Target, a DUF1922 domain-containing protein from the TACK group (the sequence may be one domain of it): MEKVFGYVRNMQSYVVIKCPKCKGFLIAETNQKTKICPYCGVRITVNKAEKLAYADNVNEALTILKFLKMKRAEEKRQSH

Binder, the starting nanobody: EVQLVESGGGLVQAGGSLRLSCVASGITVSKSGLAWYRQPPGNERDWVATIISGSTFYADSVKGRFTVSRDNAKNTLYLQMNSLEPEDTATYYCWDLNNDIWGQGTLVTVSS

Structure prediction before any mutation:
């Protein structure tokens, strides 16, 4: 396993994922094995989940969540 | 006071390239969610690209041709636009997601 500091930097602390059941956007720690979806309660296997973005800290992850929710709302408004 | 000032627009032939700049004051670009939007003549403002932390997001119509980036030392957001087409003609705006602040825009005209 490579121990170069750049490799560690590529593993940012947080990941924003999409719940496979309810499709909600949520934050997990990048190396977390499982996460309970806060919206529907399903157990998510993080390494198998659809990953949308990575972040260095929780505040950046929350900003990404805000953006993704905004885009979803805009797409619904424009779909008719 | 937060201010965003776009520059770098102009007239370019189809197939050409431009780089737009958005200089920020009152915020730190590296700590902000920032986006590019564009408004074609007579049309609504459309989302182009967003950068938050190390993550970038692109509208389908610009993927592979446009790249958003930033220079933290200059507190500046960039949009590199390659393979430009007449449909890219618009006023381009930068937007601060966190504060809901817009720049005044820079006009890009792509001629055939």
């Amino acid at each position: 396993m490579e121990k170069v500091f750049g490799y560690v930097r590529n593993m940012q602390s947080y990941v924003v994922i999409k719940c496979p059941k309810c499709k909600g956007f949520l934050i997990a720690e990048t190396n977390q094995k499982t996460k309970i979806c806060p919206y529907c309660g399903v157990r998510i296997t993080v390494n198998k989940a659809e990953k949308l973005a990575y972040a260095d800290n929780v505040n950046e992850a929350l900003t990404i969540l805000k953006f993704l929710k905004m885009k979803r709302a805009e797409e619904k408004r424009q779909s008719h | 006071e937060v201010q965003l000032v776009e520059s770098g627009g102009g007239l370019v032939q189809a197939g050409g390239s431009l780089r737009l700049s958005c200089v920020a004051s009152g915020i730190t670009v590296s700590k902000s969610g920032l986006a590019w939007y564009r408004q074609p003549p007579g049309n609504e403002r459309d989302w182009v690209a967003t950068i938050i932390s190390g993550s970038t997001f692109y509208a389908d119509s610009v993927k592979g041709r446009f790249t958003v980036s930033r220079d933290n030392a200059k507190n500046t957001l960039y949009l590199q636009m390659n393979s430009l087409e007449p449909e890219d003609t618009a006023t381009y705006y930068c937007w601060d997601l966190n504060n809901d602040i817009w720049g005044q825009g820079t006009l890009v005209t792509v001629s055939s």

Residues are numbered sequentially along each chain as shown, so the nanobody positions do not follow an antibody numbering scheme.

The site on the target is mostly one helix, contributing E60, T63, I64, K66, F67, L68, M70, K71 and E74. Beside it lie a strand (L52, A53, Y54) and loop residues N10, M11, Q12 and D56. F67, I64 and M70 offer greasy surface, while E60, D56 and E74 bring negative charge and K66 and K71 positive charge.

In the starting model, the binder's W47, T50, I52, F57 and L97 all touch target F67. W47 also reaches K71, I52 reaches T63 and I64, F57 reaches A53 and L68, and L97 reaches M70, where W95 sits too. S53 hydrogen-bonds to E60, and S55 to the backbone of Y54.

Both the structures and the binding effects described here come from computation, not from measurement. Each variant is built on the current lead, which is replaced only when a variant is predicted to bind better.

## Trial 1: G54R

The edit is at position 54 in CDR2. G54 has no side chain beyond a hydrogen and makes no steady contact with the target. Arginine adds a long, positively charged one.

Predicted affinity for the G54R variant goes up, by a large margin, and it becomes the current lead. R54 now forms a salt bridge with target D56, hydrogen-bonds to the backbone of R9 and lies against Q12. Elsewhere, binder N98 gains a hydrogen bond to T63. The likely reason is charge: a positive side chain arrives where the target offers a negative one.

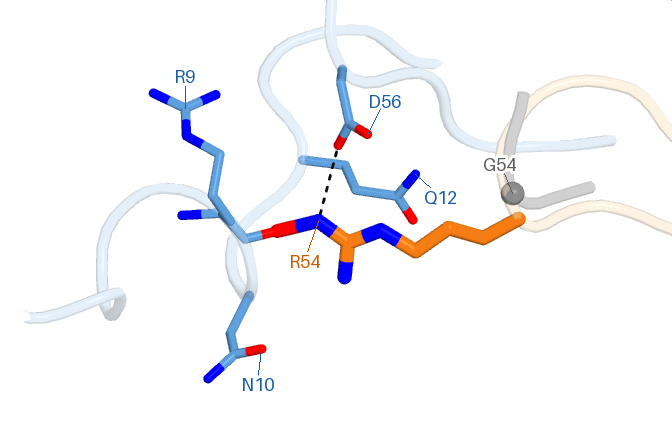
Close-up of the G54R edit, with the old residue in gray, the new one in orange and target residues R9, N10, Q12 and D56 in blue. Each close-up shows one of several predicted models, with close polar atoms joined by dashes; the text counts only contacts that most of the models share.

## Trial 2: T50G

T50, in CDR2, rests on target F67 in the current lead. The edit to glycine removes its side chain.

Introduced into the binder, T50G gives an affinity that is predicted to be badly compromised, so T50 stays. G50 has no steady contact with the target. The model does show new contacts elsewhere, with binder Y37 meeting E74 and D46 hydrogen-bonding to Q78, but they do not rescue the prediction. Losing the side chain that covers F67 probably contributes.

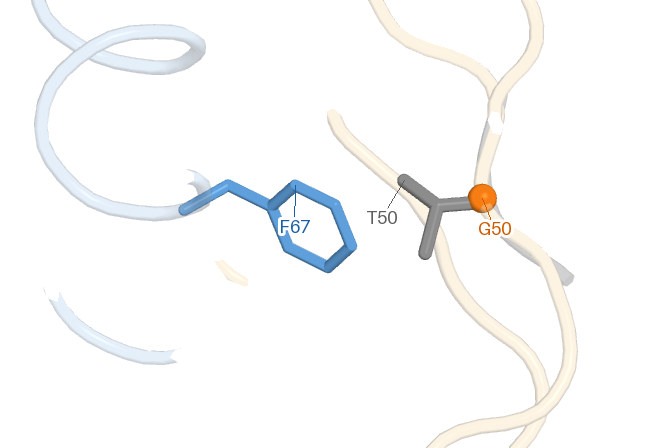
Close-up of the T50G edit beside target residue F67.

## Trial 3: T50W

The same threonine, still resting on F67, is now exchanged for tryptophan, a far larger aromatic residue.

The target bound by the T50W variant is expected to associate much less readily than with the current lead, which remains unchanged. The modelled placement is too uncertain for any contacts of W50 to be read. An aromatic residue might seem a natural partner for F67, but sheer bulk is a plausible problem where a small threonine fitted.

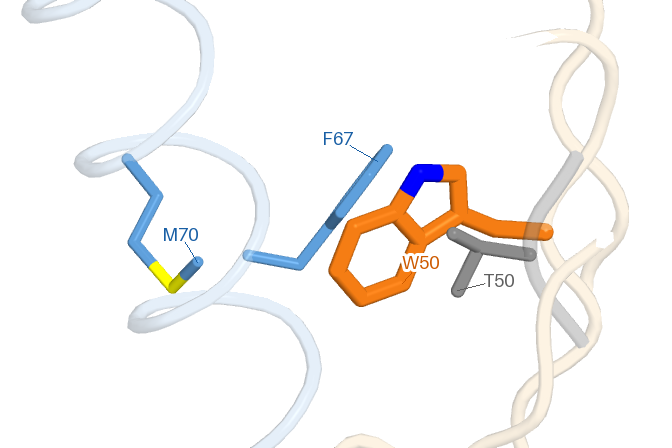
Close-up of the T50W edit with target residues F67 and M70.

## Trial 4: I52L and R54Y

Two CDR2 edits come together. I52 packs against target T63, I64 and F67, and leucine keeps its size but moves the branch in the side chain. R54 holds the salt bridge with D56, the hydrogen bond to the R9 backbone and the contact with Q12, and tyrosine replaces its charge with a neutral ring.

Variant I52L with R54Y, predicted target affinity versus the current lead: far lower. The lead is kept. Neither new residue has a placement clear enough to interpret. Giving up the positive charge near D56 is a likely cost, but the pair cannot show how much of the drop belongs to each edit.

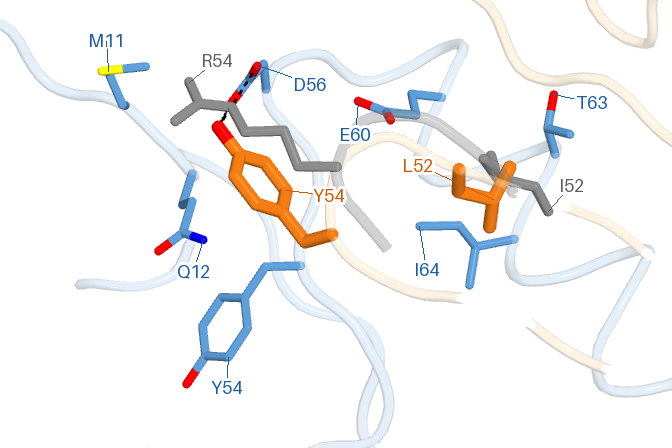
Close-up of the I52L and R54Y edits with target residues M11, Q12, Y54, D56, E60, T63 and I64.

## Trial 5: S53N and R54W

S53 hydrogen-bonds to target E60 and lies against it. Asparagine is a longer polar residue. Next to it, R54 is exchanged for tryptophan, which is large and aromatic but uncharged.

Predicted affinity for the S53N and R54W variant goes down, and the lead stands. N53 keeps its contact with E60 and adds a hydrogen bond to D56. W54 also hydrogen-bonds to D56, but the salt bridge and the contacts with R9 and Q12 are gone. Binder Y37 gains a hydrogen bond to E74. More hydrogen bonds do not mean a better prediction here; the lost charge pairing may outweigh them, though the two edits are not separated.

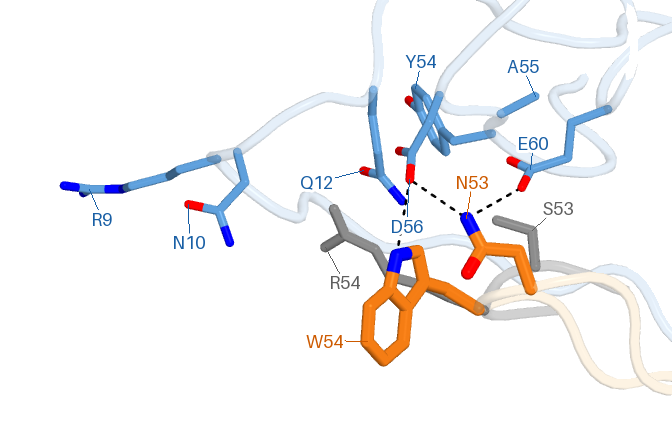
Close-up of the S53N and R54W edits with target residues R9, N10, Q12, Y54, A55, D56 and E60.

## Trial 6: F57L

F57, near the end of CDR2, packs on target A53 and F67, bridging strand and helix. Leucine is still greasy, but smaller and without the ring.

Introduced into the binder, F57L gives an affinity that is predicted to be compromised, and F57 is retained. L57 still touches F67 but no longer A53. The N98 hydrogen bond to T63 disappears, while the backbone of binder R45 gains one to Q78. The smaller side chain probably covers less of the greasy surface.

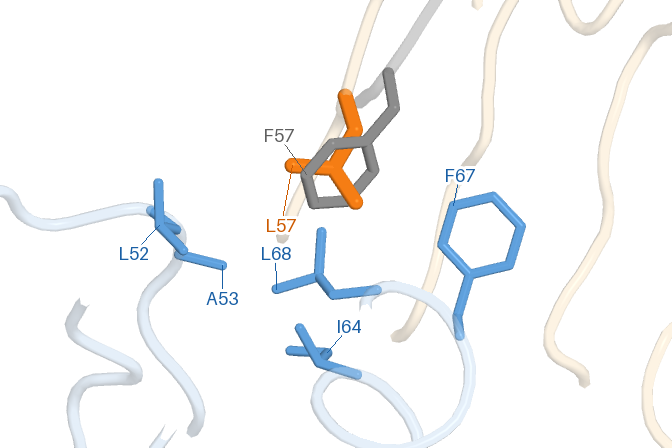
Close-up of the F57L edit with target residues L52, A53, I64, F67 and L68.

## Trial 7: S53H and L97R

S53, bonded to E60, becomes histidine. In CDR3, L97 becomes arginine; in the current lead that leucine packs on target T63, K66 and F67.

The target bound by the S53H and L97R variant is expected to associate much less readily than with the current lead, so neither edit is carried forward. H53 still lies against E60 but loses the hydrogen bond. R97 sits close to K66, which has the same charge. W95 loses M70 and N98 loses T63, while F57 gains I64. Repulsion between R97 and K66 is a reasonable suspect, though the effect of histidine is not isolated.

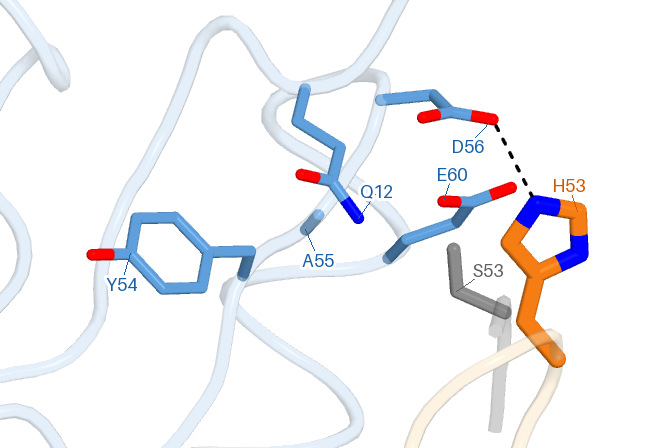
Close-up of the S53H edit with target residues Q12, Y54, A55, D56 and E60.

## Trial 8: S55I

S55, in CDR2, hydrogen-bonds through its side chain to the backbone of target Y54. Isoleucine is larger and entirely greasy.

Variant S55I, predicted target affinity versus the current lead: far lower. Serine is kept. I55 makes only a marginal contact with Y54, and R54 loses its contact with Q12. Isoleucine's side chain cannot form a hydrogen bond, so the lost bond to the Y54 backbone is the likely reason.

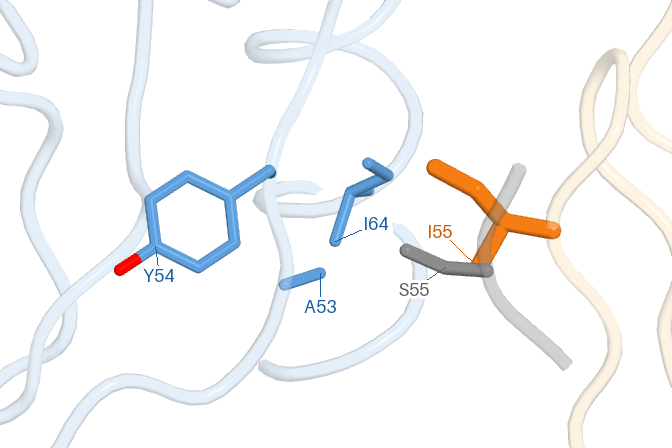
Close-up of the S55I edit with target residues A53, Y54 and I64.

## Trial 9: I52M

I52 packs on target T63, I64 and F67. This edit, made alone, puts in methionine, which is also greasy but longer, unbranched and more flexible.

Predicted affinity for the I52M variant goes down sharply, and I52 remains in the lead. The model gives no dependable placement for M52, so its contacts cannot be compared with those of isoleucine. The compact, branched shape of isoleucine may matter here as well as its greasiness.

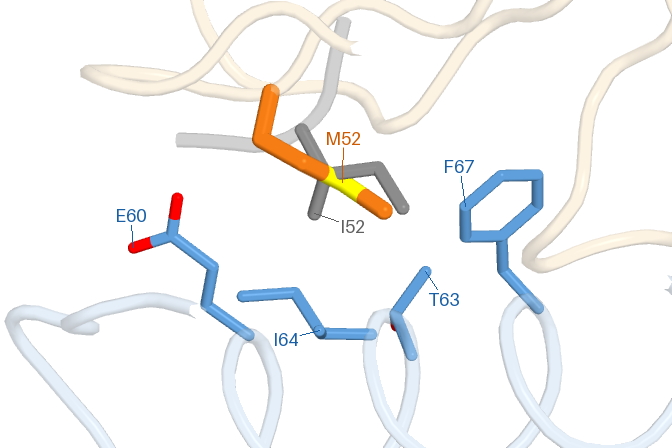
Close-up of the I52M edit with target residues E60, T63, I64 and F67.

## Trial 10: S53G and L97V

S53 again hydrogen-bonds to E60 and lies against it; glycine removes that side chain. L97 packs on T63, K66 and F67; valine is a shorter greasy residue.

Introduced into the binder together, S53G and L97V give an affinity that is predicted to be improved. Both are carried forward, alongside R54, in a new current lead. G53 makes only slight contact with E60. V97 keeps T63 and F67, and its backbone hydrogen-bonds to K66, as does the backbone of N98. Valine may let the loop sit closer to the helix, but the gain belongs to the pair and cannot be assigned to either edit. It does suggest that the S53 bond to E60 is dispensable in this setting.

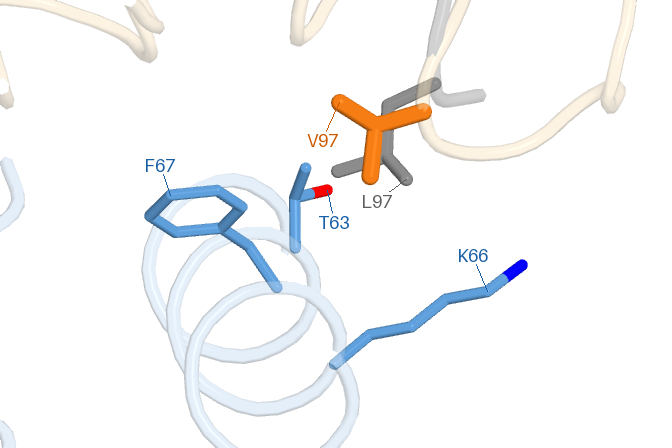
Close-up of the L97V edit with target residues T63, K66 and F67.

## Trial 11: T50F and V97F

Two phenylalanines go in at once. T50 rests on target F67. V97 packs on T63 and F67, with its backbone bonded to K66.

The target bound by the T50F and V97F variant is expected to associate less readily than with the current lead, which is unchanged. F50 still packs on F67, and F97 spreads over T63, K66, F67 and M70. In exchange, I52 shifts from F67 to E60, F57 loses F67, and N98 loses its bond to T63. The added bulk probably displaces neighbors that already covered F67.

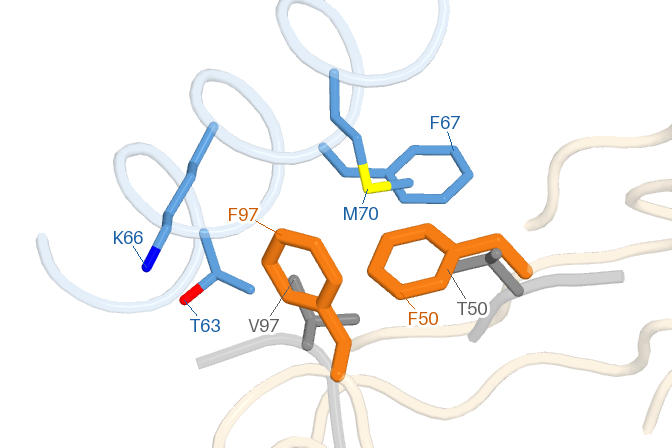
Close-up of the T50F and V97F edits with target residues T63, K66, F67 and M70.

## Trial 12: F57I

F57 packs on target A53 and F67. Isoleucine keeps the greasy character but drops the aromatic ring.

Variant F57I, predicted target affinity versus the current lead: far lower. Phenylalanine stays. I57 makes only a marginal contact with F67 and none with A53, and I52 again moves from F67 to E60. As with leucine at this position, the smaller side chain probably fails to fill the space the ring occupied.

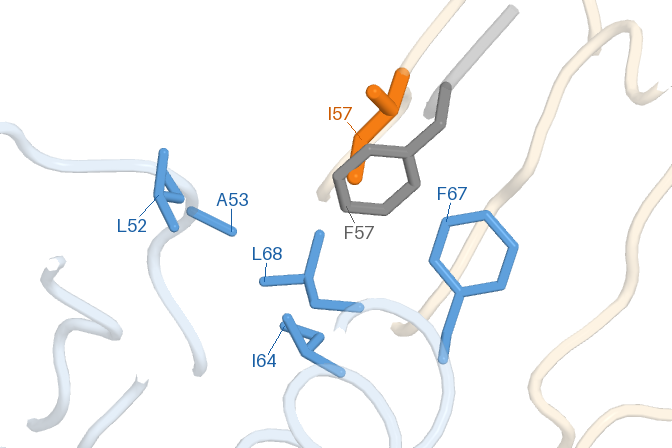
Close-up of the F57I edit with target residues L52, A53, I64, F67 and L68.

## Trial 13: R54E

In the current lead, R54 forms its salt bridge with target D56, hydrogen-bonds to both the side chain and the backbone of N10, and lies on Q12. Glutamate reverses its charge.

Predicted affinity for the R54E variant goes down by a large margin, and arginine is retained. No reliable placement emerges for E54. A negative side chain facing D56 would be expected to repel rather than attract, which is the simplest explanation.

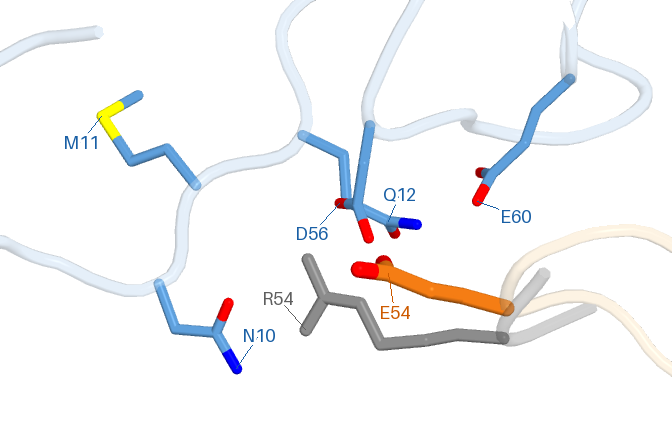
Close-up of the R54E edit, with the variant laid onto the earlier design's pose, and target residues N10, M11, Q12, D56 and E60.

## Trial 14: F57M and V97F

F57, on A53 and F67, becomes methionine, while V97, on T63 and F67, becomes phenylalanine.

Introduced into the binder, F57M and V97F give an affinity that is predicted to be compromised, and neither is kept. M57 holds A53 and F67 and adds I64; F97 holds T63 and F67. Yet the backbone bonds from positions 97 and 98 to K66 vanish, as does the N98 bond to T63, and I52 trades F67 for E60. The larger residue at 97 may disturb the loop, but the two edits are not separated.

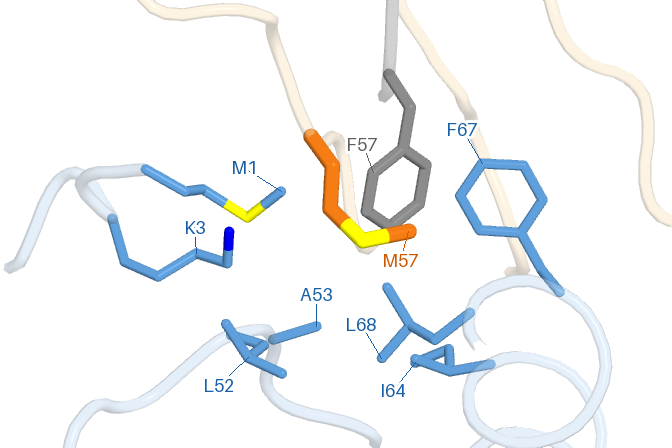
Close-up of the F57M edit with target residues M1, K3, L52, A53, I64, F67 and L68.

## Trial 15: T50S and G53E

T50 rests on F67, and serine is slightly smaller while keeping the hydroxyl. G53 makes only slight contact with E60, and glutamate gives it a long, negatively charged side chain.

The target bound by the T50S and G53E variant is expected to associate much less readily than with the current lead, which stands. Neither new residue can be placed with confidence. Negative charge added near E60 and D56 is a likely liability, although the share due to serine is unknown.

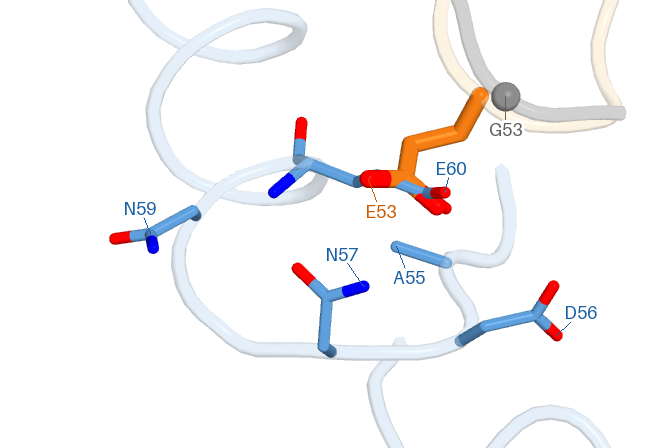
Close-up of the G53E edit, with the variant laid onto the earlier design's pose, and target residues A55, D56, N57, N59 and E60.

## Trial 16: N98V

N98, in CDR3, hydrogen-bonds to target T63 through its side chain and to K66 through its backbone. Valine is greasy and cannot make the first of these.

Variant N98V, predicted target affinity versus the current lead: similar. The edit is not carried forward, so N98 remains. V98 packs on T63 instead of bonding to it, and the backbone bond to K66 survives. Greasy contact probably compensates for the lost hydrogen bond.

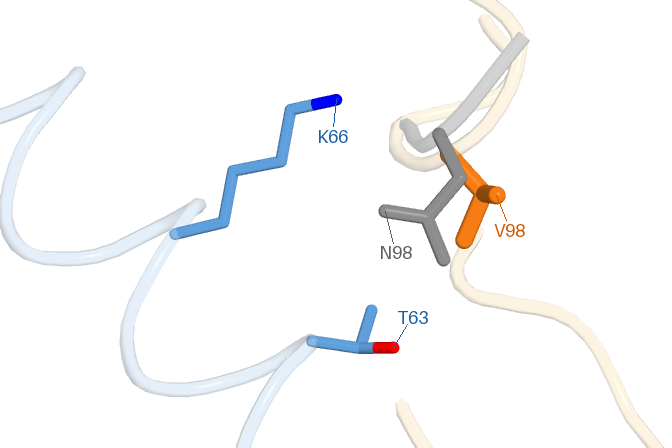
Close-up of the N98V edit with target residues T63 and K66.

## Trial 17: G53D

G53 makes only slight contact with E60. Aspartate, introduced alone, is short and negatively charged.

Predicted affinity for the G53D variant goes down by a large margin, and glycine is kept. D53 gains a hydrogen bond to the backbone of D56 and packs on E60, but it sits near the negative charges of both, and the whole binding pose shifts. Repulsion between like charges is the likely reason that the new contacts do not help.

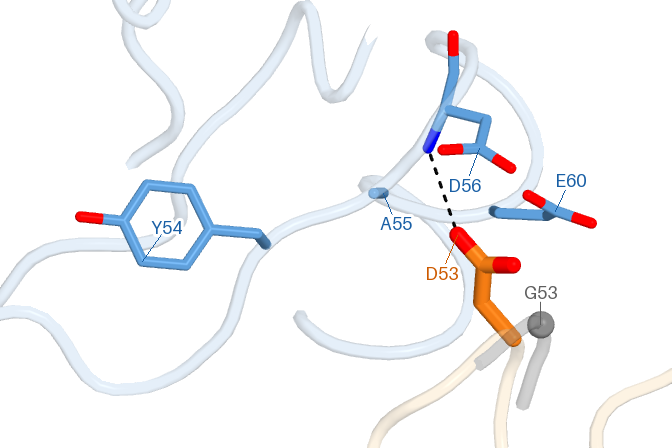
Close-up of the G53D edit with target residues Y54, A55, D56 and E60.

## Trial 18: G33W and T50Y

G33, the one CDR1 position edited, makes slight contact with target T63 and becomes tryptophan. T50, on F67, becomes tyrosine.

Introduced into the binder, G33W and T50Y give an affinity that is predicted to be severely compromised, and the lead is unchanged. Neither aromatic residue has a trustworthy placement. Crowding is plausible, since both edits add considerable bulk, but the variant does not show which matters more.

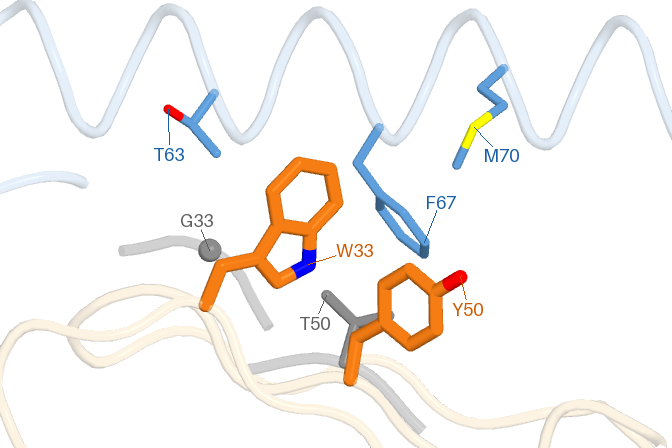
Close-up of the G33W and T50Y edits with target residues T63, F67 and M70.

## Trial 19: T50I

T50 rests on target F67. Isoleucine is only a little larger and branches at the same point, but has no hydroxyl.

The target bound by the T50I variant is expected to associate much less readily than with the current lead, so threonine stays. I50 still packs on F67, while I52 leaves F67 for E60. That displacement may be part of the cost, but the contacts do not fully explain so large a drop.

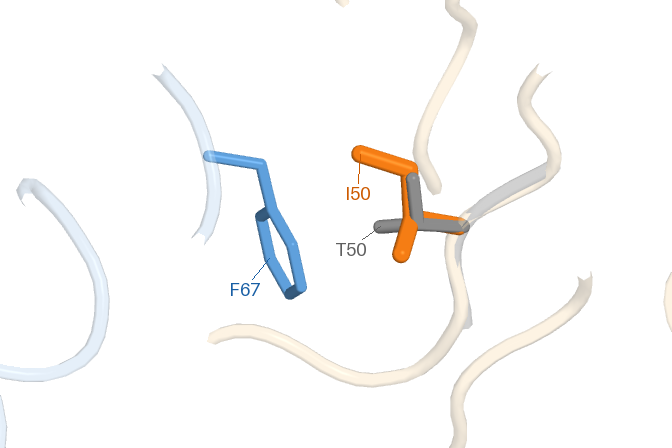
Close-up of the T50I edit beside target residue F67.

## What this site asks of a binder

The overall best design carries G54R, S53G and L97V, and its predicted affinity is far higher than that of the starting nanobody: EVQLVESGGGLVQAGGSLRLSCVASGITVSKSGLAWYRQPPGNERDWVATIIGRSTFYADSVKGRFTVSRDNAKNTLYLQMNSLEPEDTATYYCWDVNNDIWGQGTLVTVSS

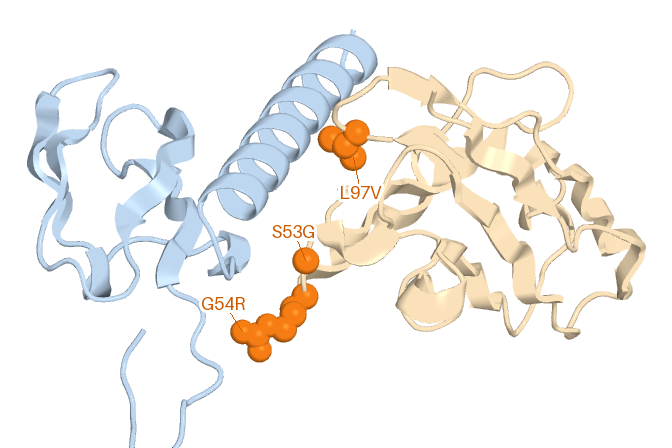
The whole final complex, with the target in pale blue, the binder in pale orange and the side chains that differ from the start as orange spheres.

The predictions favor a greasy core around target F67, served by W47, T50, I52, F57 and V97, with W95 on M70. W47 and W95 were never edited, so their importance is inferred from contact alone.

Position 50 favors threonine. Removing the side chain or replacing it with isoleucine or tryptophan is costly, and the serine, phenylalanine and tyrosine variants, each paired with another edit, also fall short. Touching F67 is therefore not enough. Position 52 favors isoleucine over methionine, and probably over leucine, though leucine was tested only in a pair. Position 57 favors phenylalanine; leucine and isoleucine do worse, as does methionine in combination.

Around that core, polarity and charge matter. Position 54 favors arginine, which can pair with D56, and glutamate there is strongly disfavored. Position 55 favors serine, bonded to the Y54 backbone. Position 53 tolerates glycine, while aspartate beside D56 and E60 is strongly disfavored and glutamate is suspect.

In CDR3, position 97 seems to suit a modest greasy residue such as valine. Arginine near K66 and bulky phenylalanine both appear in weaker variants, but always with a second edit. Position 98 accepts asparagine or valine about equally, and both keep the backbone bond to K66.

What to avoid, then, is negative charge facing D56 and E60, probably positive charge against K66, and edits at the core that pull I52 away from F67, a shift seen only in variants predicted to bind less well.